An exposed strand edge, positively charged side chains and a few small nonpolar patches make an awkward binding site: a partner must satisfy backbone hydrogen bonds and cover carbon surface without stranding a charge away from water. This was the problem posed to an antibody Fv by a DUF7446 family protein from Enterobacterales. All structures and binding effects described here were computed, and only experiments could confirm them.

The target, possibly one domain of the protein: MAWQKRMWCSPLSGNIYFGNVNTDTGKATKGKVAVTDDAVRSVAEHLYLTGNEEKYTTNDGVKITISVKVEK

The starting antibody: VH: QVQLQQSGAEVMKPGASVKISCKGTGYNFTNNKIEWVKQRPGHGLERIGEIDIYYLLMNYNEKFRGKATFTADKSSKTAYMQLSSLTSEDSAVYYCARSDYGGTSFYYWGQGTSVTVSS VL: DVLMTQTPLSLPVSLGDQASISCRSSQSLLYGNRFTGLEWYLQKPGQSPKLLIYKASNRFSGVPDRFSGSGSGTDFTLKISRVEAEDLGVYYCFQTLHSPYTFGGGTKLEIK

Predicted structure:
Amino acid sequence: MAWQKRMWCSPLSGNIYFGNVNTDTGKATKGKVAVTDDAVRSVAEHLYLTGNEEKYTTNDGVKITISVKVEK
Amino acid sequence: QVQLQQSGAEVMKPGASVKISCKGTGYNFTNNKIEWVKQRPGHGLERIGEIDIYYLLMNYNEKFRGKATFTADKSSKTAYMQLSSLTSEDSAVYYCARSDYGGTSFYYWGQGTSVTVSS
Amino acid sequence: DVLMTQTPLSLPVSLGDQASISCRSSQSLLYGNRFTGLEWYLQKPGQSPKLLIYKASNRFSGVPDRFSGSGSGTDFTLKISRVEAEDLGVYYCFQTLHSPYTFGGGTKLEIK
Repeated sequence: MAWQKRMWCSPLSGNIYFGNVNTDTGKATKGKVAVTDDAVRSVAEHLYLTGNEEKYTTNDGVKITISVKVEK
Repeated sequence: QVQLQQSGAEVMKPGASVKISCKGTGYNFTNNKIEWVKQRPGHGLERIGEIDIYYLLMNYNEKFRGKATFTADKSSKTAYMQLSSLTSEDSAVYYCARSDYGGTSFYYWGQGTSVTVSS
Repeated sequence: DVLMTQTPLSLPVSLGDQASISCRSSQSLLYGNRFTGLEWYLQKPGQSPKLLIYKASNRFSGVPDRFSGSGSGTDFTLKISRVEAEDLGVYYCFQTLHSPYTFGGGTKLEIK
């Protein structure tokens, strides 16, 4: 089946959504929900608890790093 | 039913590059990740990194950044790893493995590709 | 990087023996007091590795119940209640909590 639950950042609004996406067409159902605050908070907690940085390289060679700096 | 078929053994000279293929069948290739693992005698197993096939987004262990490059072709259901500037330290068996989206467990493994770098 | 230390390096056994393999991590593998990012793999001679145990104690599909994993935090154990010839090979622990994710050095289970 091409339908999968996905989380994505909308290029139109900048919001992070969660919902069903047809991975063949890239289309999402109308039942998607905006989850920006929850997603950002969850990433921060995950990185804090693991102590990790997440490092990505895109297909066109852009390098992205996501990290949490804990200040006391 | 899930199969990961890797390309054959390679014998290479120092300084060359090599490209290893990994074809995934029996599952939705595009909706899953491919992991790459190095096994060198006496050094055990090392995770090199992963490629998210749907987004073409790569995560490399920093030790291998600049050494390994991942690509994929959705239509042929094949992932690739290129190793550049080969040295004797790159002589190893290289595995691809499938992990679940969002996870790093190696559920299914390819048969391995032996790379030998000799002068 | 999290160091994963396995003991022993080699474990000679007779068929039918109980075997016990230890894995120790340099950092806690307990995520949010709920689950443990520790896995066990077996590589039989001439084969690719295969997943045996995930989340420290859960057997992967098709893995016989003579394999059991235990432990939490930094100390983990894989036990085989009655070793069979099919169980021979190299066992690796793997931590999947702290990037970069790392394997232990391996424990070779072999016949005396």

Residues were numbered sequentially along each chain, rather than by an antibody convention. In the starting model, heavy Leu56 and Met58 of CDR-H2 paired backbone to backbone with target Asn59 and Thr57. Heavy Asn31, Tyr54 and Tyr101 gathered around target Arg6, while the light chain met the target between His46 and Asn52. This design was the current lead until a candidate surpassed it.

## Candidate 1

Heavy L57F/light L97E was predicted to weaken binding greatly. Heavy Leu57 had rested against target Tyr56 and Thr58, and the backbone of light Leu97 had hydrogen-bonded to target Asn52. The candidate could not be placed reliably, so crowding by the larger phenylalanine remained only a possibility.

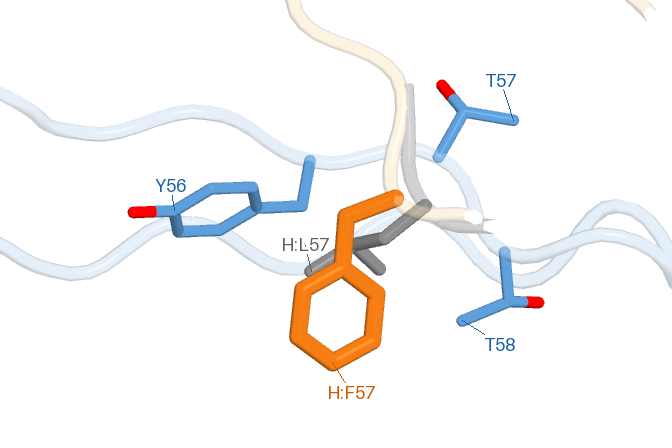
Heavy L57F is overlaid on the earlier pose, with the old side chain gray, the new one orange and target Tyr56, Thr57 and Thr58 blue. Only one of the repeated predictions is pictured each time, with dashes for its possible hydrogen bonds; the text counts only contacts that most of the models share.

## Candidate 2

The predicted effect of heavy M58Q/light Y101T was negative. Heavy Gln58 kept the strand pairing and added hydrogen bonds to the backbone of target Thr57 and Thr58. However, heavy Arg65 lost its bond to that same Thr57, and light 101 no longer grazed target Asn52. New hydrogen bonds may not repay the cost of taking an amide out of water.

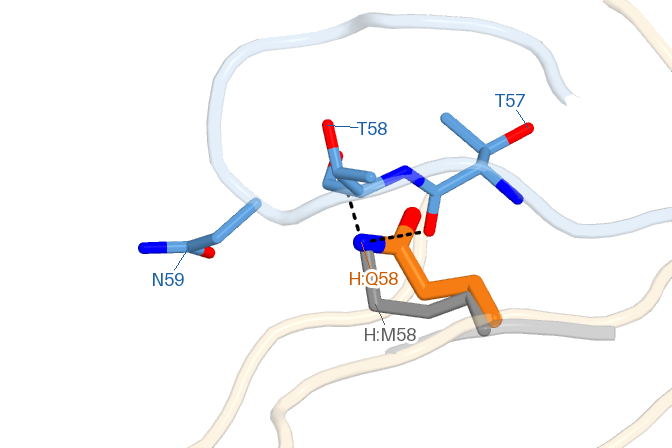
Heavy M58Q is shown beside target Thr57, Thr58 and Asn59.

## Candidate 3

Heavy Y101N/light L97Q was inferior by the score. Heavy Tyr101 had hydrogen-bonded to target Arg6, whereas the shorter asparagine made no lasting contact. Light Gln97 gained a bond to the backbone of target Thr50, but among other shifts, heavy Asn31 left target Thr23 and light Tyr31 lost its bond to target His46. The losses apparently outweighed the gains.

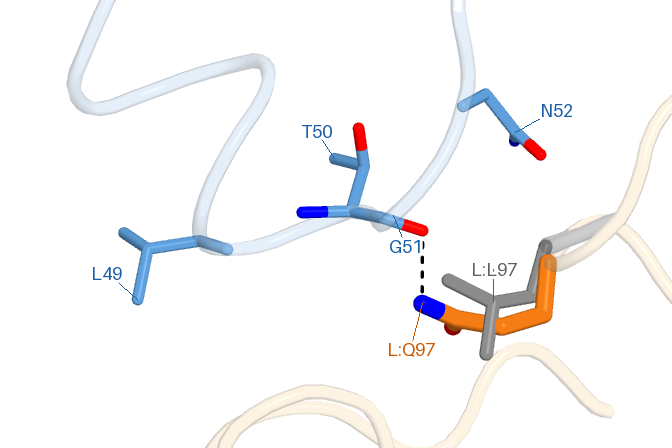
Light L97Q appears near target Thr50 and Asn52, with the old binder overlaid on the new pose.

## Candidate 4

With heavy Y54F/light S99G, the antibody was predicted to bind more weakly. Heavy Phe54 lay against target Arg6 and Thr23, as tyrosine had. Light Gly99 kept the backbone bond to target Asn52 but lost serine's packing there. That loss, or a more flexible loop, could have been responsible, though the replacements were not separated.

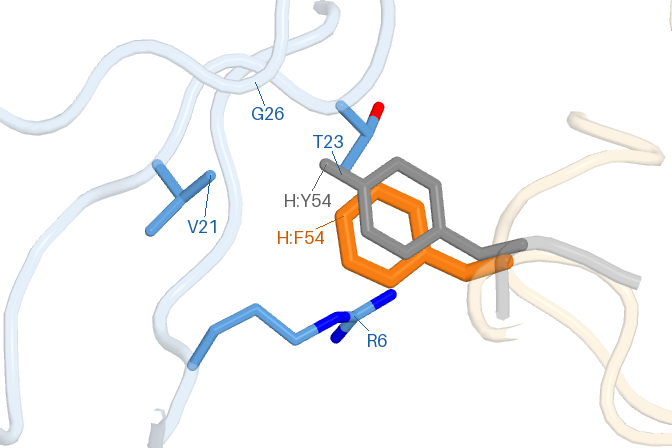
Heavy Y54F is shown with target Arg6, Val21 and Thr23.

## Candidate 5

Heavy Y54H/Y101E was predicted to be harmful. The smaller, more polar heavy His54 still touched target Arg6 but no longer Thr23. Heavy Glu101 might have been expected to pair with that arginine, yet it lost tyrosine's hydrogen bond and found no stable partner. Opposite charges need suitable geometry to form a salt bridge.

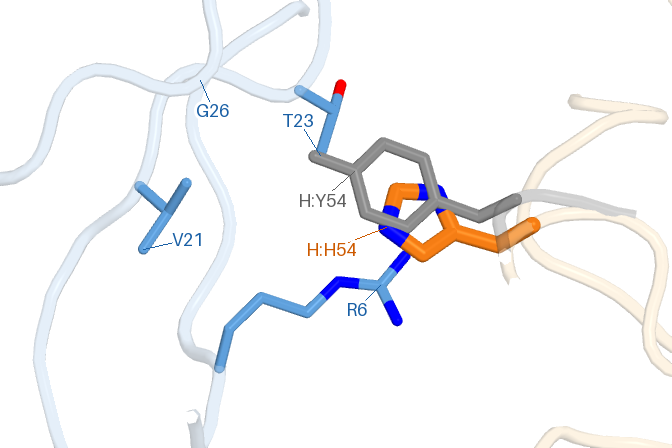
Heavy Y54H is shown with target Arg6, Val21 and Thr23.

## Candidate 6

Heavy N31W/light H98E had a strongly negative predicted effect. Heavy Asn31 in CDR-H1 had hydrogen-bonded to target Arg6 and Thr23, and light His98 to the backbone of target Thr50. No dependable arrangement of the complex emerged. Tryptophan may have been too bulky for a polar niche, or the added charge unwelcome.

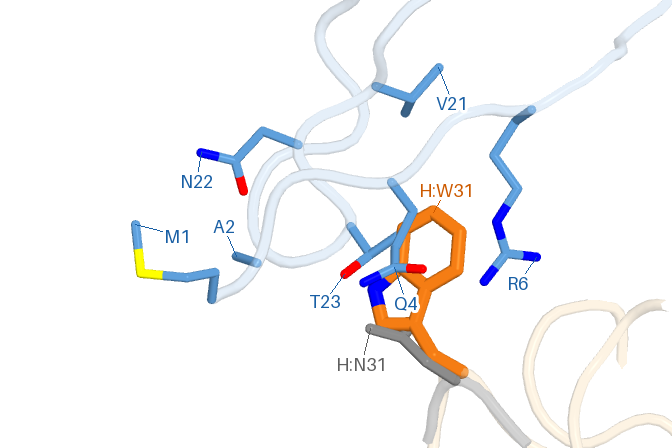
Heavy N31W is overlaid on the earlier pose near target Gln4, Arg6 and Thr23.

## Candidate 7

By the score, heavy L57D/light Y101N was far inferior. Its modelled position was too uncertain to show contacts. Light Tyr101 had only brushed target Asn52, while heavy Leu57 had covered target Tyr56 and Thr58, so burying a carboxylate in leucine's place was a plausible cost.

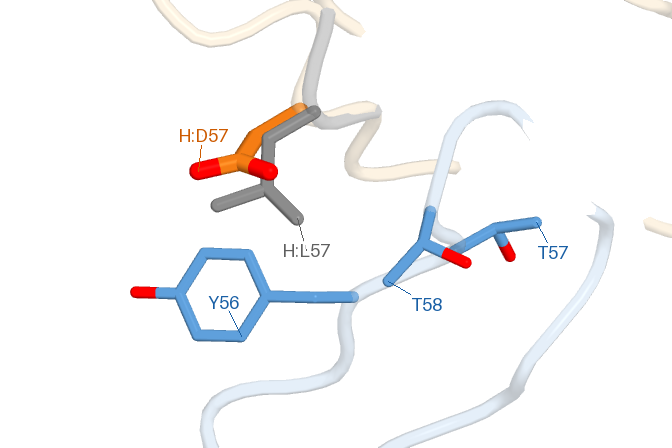
Heavy L57D is overlaid on the earlier pose beside target Tyr56, Thr57 and Thr58.

## Candidate 8

Heavy N31Y/Y55W was predicted to weaken binding. Heavy Tyr31 lay against target Gln4, Arg6 and Thr23 without asparagine's hydrogen bonds, and heavy Tyr54 lost contact with that arginine. Heavy Trp55, like the tyrosine before it, only skimmed target Arg6 and Met7. Extra aromatic surface seemed a poor trade for polar contacts.

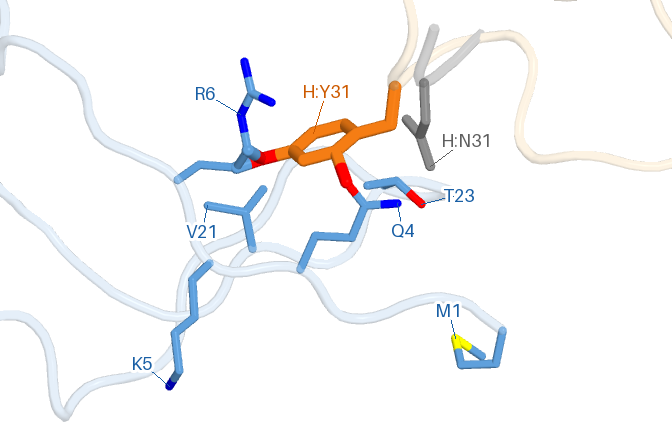
Heavy N31Y is shown among target Gln4, Arg6 and Thr23.

## Candidate 9

Heavy Y101R/light L97F was predicted to strengthen binding and became the current lead. Light Phe97 kept the backbone bond to target Asn52 and added packing against Thr50. Heavy Arg101 lay against target Arg6 instead of hydrogen-bonding to it; heavy Tyr55 gained a bond to that residue as heavy Tyr54 lost contact with it. Arginines can stack their flat ends despite like charges, which may explain why the pairing was tolerated. Either replacement could have supplied the gain.

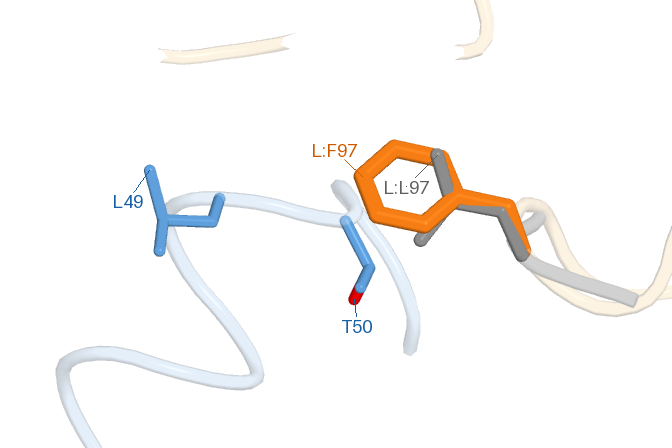
Light L97F is shown beside target Leu49 and Thr50.

## Candidate 10

Adding heavy Y54F/G102D had a positive predicted effect, and this candidate became the current lead. Heavy Tyr54 had touched only target Thr23, whereas phenylalanine also reached Arg6 and the nonpolar Val21. Heavy Asn28 and Thr30 took over target Thr23 from heavy Asn31, which bonded to target Gln4, and heavy Tyr55 released target Arg6.

Heavy 102 made no persistent contact as glycine or aspartate, so any contribution was presumably indirect. Since heavy Y54F had also appeared in the inferior candidate 4, its value may have depended on its neighbours or been masked there.

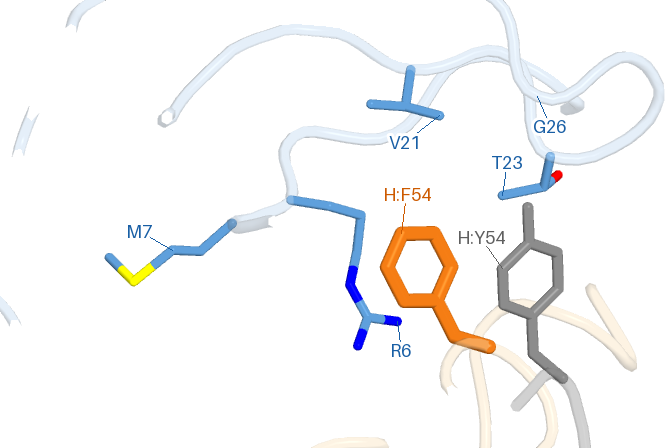
Heavy Y54F is shown with target Arg6, Met7, Val21 and Thr23.

## Candidate 11

Light Y31L/H98S was predicted to be harmless but no improvement, and was not kept. Light Leu31 settled against target Thr50, where tyrosine had met Leu49, and light Ser98 gave up a marginal contact with target Asn52. One modest patch of packing apparently substituted for another.

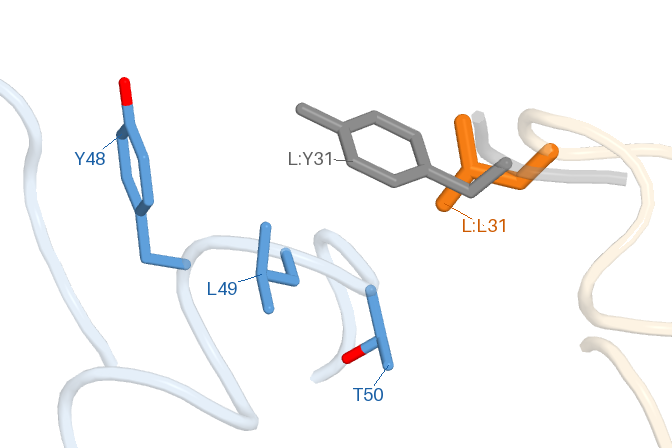
Light Y31L is shown near target Tyr48, Leu49 and Thr50.

## Candidate 12

The antibody carrying heavy T30G/R101D was predicted to bind more weakly. In the current lead, heavy Arg101 leaned on target Arg6 and hydrogen-bonded to the backbone of Lys5. Aspartate did neither, and heavy Gly30 lost most of threonine's contact with target Thr23. Despite new packing by heavy Asn31, the shorter side chains seemed to cost more than a complementary charge offered.

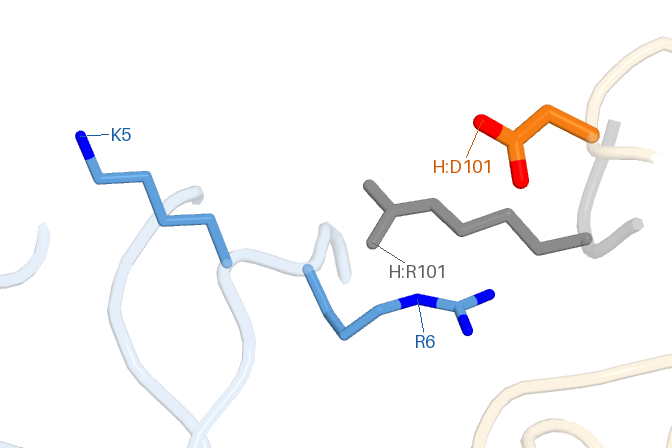
Heavy R101D is shown beside target Lys5 and Arg6.

## Candidate 13

Heavy F54Y/L56V was predicted to be very harmful. With its hydroxyl restored, heavy 54 lost target Val21, and target Thr23 passed from heavy Asn28 and Thr30 back to heavy Asn31. Heavy Val56 preserved leucine's backbone bond and packing with target Asn59. The visible changes pointed toward the hydroxyl, although a cost from valine could not be excluded.

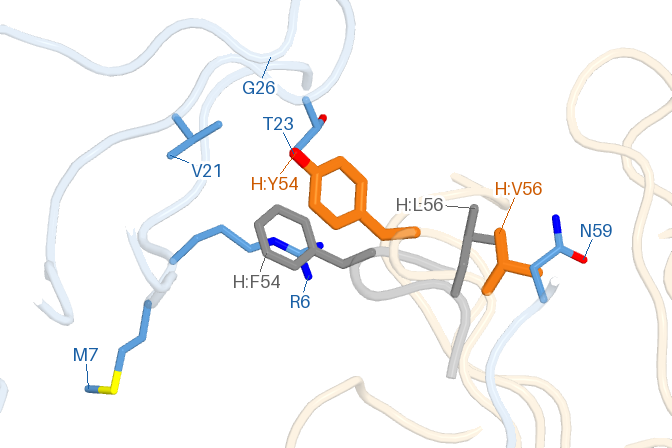
Heavy F54Y/L56V is shown with target Arg6, Val21, Thr23 and Asn59.

## Candidate 14

Heavy L57I/R101K was far inferior by the score. Heavy Ile57 still met target Tyr56 and Thr58, and heavy Lys101 retained contacts with target Lys5 and Arg6 while adding Gln4. Heavy Asn28 lost its bonds to target Met1 and Thr23, but heavy Glu62 gained a salt bridge to target Lys55. These mixed changes did not explain so large a drop.

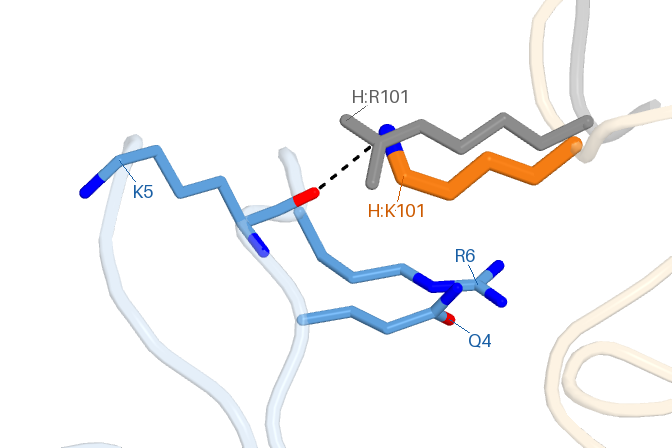
Heavy R101K is shown beside target Gln4, Lys5 and Arg6.

## Candidate 15

For heavy Y55I/L56F, the predicted effect was sharply negative. In the current lead, heavy Tyr55 hydrogen-bonded to the backbone of target Met7; isoleucine, shorter and nonpolar, lost touch. Heavy Phe56 maintained the contacts with target Asn59, while heavy Asn28 lost its bond to target Met1. Leaving target backbone groups without partners may have contributed.

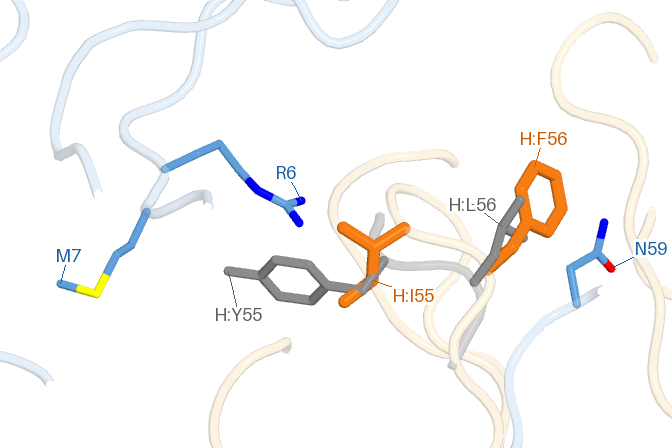
Heavy Y55I/L56F is shown with target Arg6, Met7 and Asn59.

## Candidate 16

Heavy N31D/F54Y was predicted to bind much more weakly. Heavy Asn31 had hydrogen-bonded to target Gln4 and Arg6; aspartate bonded to Gln4 and Thr23, abandoning the arginine despite its opposite charge. Heavy Tyr54 again missed target Val21, and heavy Asn28 and Thr30 again lost target Thr23. The resemblance to candidate 13 suggested a shared cost from tyrosine, without isolating it.

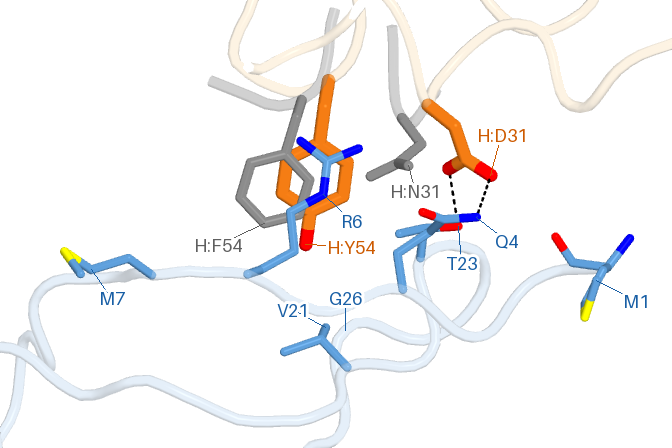
Heavy N31D/F54Y is shown among target Gln4, Arg6, Val21 and Thr23.

## What the predictions favored

The best design was candidate 10, which carried heavy Y54F/Y101R/G102D and light L97F and was predicted to bind far more tightly than the starting antibody.

Its sequence: VH: QVQLQQSGAEVMKPGASVKISCKGTGYNFTNNKIEWVKQRPGHGLERIGEIDIFYLLMNYNEKFRGKATFTADKSSKTAYMQLSSLTSEDSAVYYCARSDRDGTSFYYWGQGTSVTVSS VL: DVLMTQTPLSLPVSLGDQASISCRSSQSLLYGNRFTGLEWYLQKPGQSPKLLIYKASNRFSGVPDRFSGSGSGTDFTLKISRVEAEDLGVYYCFQTFHSPYTFGGGTKLEIK

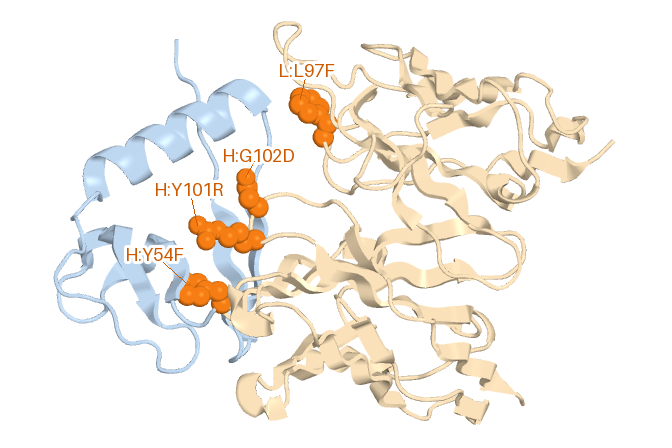
The whole final complex is shown with the target pale blue, the binder pale orange and the side chains that differ from the start as orange spheres.

Its confidently modelled interface rested mainly on the heavy chain. Because replacements came in pairs, the preferences at single positions remained inferences. Along target Lys55 to Asn59, the predictions favored keeping the backbone pairing of heavy Leu56 and Met58, with nonpolar heavy Leu57 between them. Around target Arg6, they favored a small neutral amide at heavy 31, phenylalanine at heavy 54 reaching target Val21, a hydrogen-bonding tyrosine at heavy 55 and arginine at heavy 101, accompanied by heavy Asp102. Heavy Asn28 and Thr30 held target Thr23. The light chain contributed Tyr31 against target Leu49 and the backbone of Phe97 at target Asn52, and tolerated joint replacement at its positions 31 and 98.

The predictions disfavored candidates with bulky rings at heavy 31, altered side chains at heavy 56 to 58, or acids at heavy 31 or 101. Near this target's positive charge, they favored close packing and well-placed hydrogen bonds over simply supplying the opposite charge.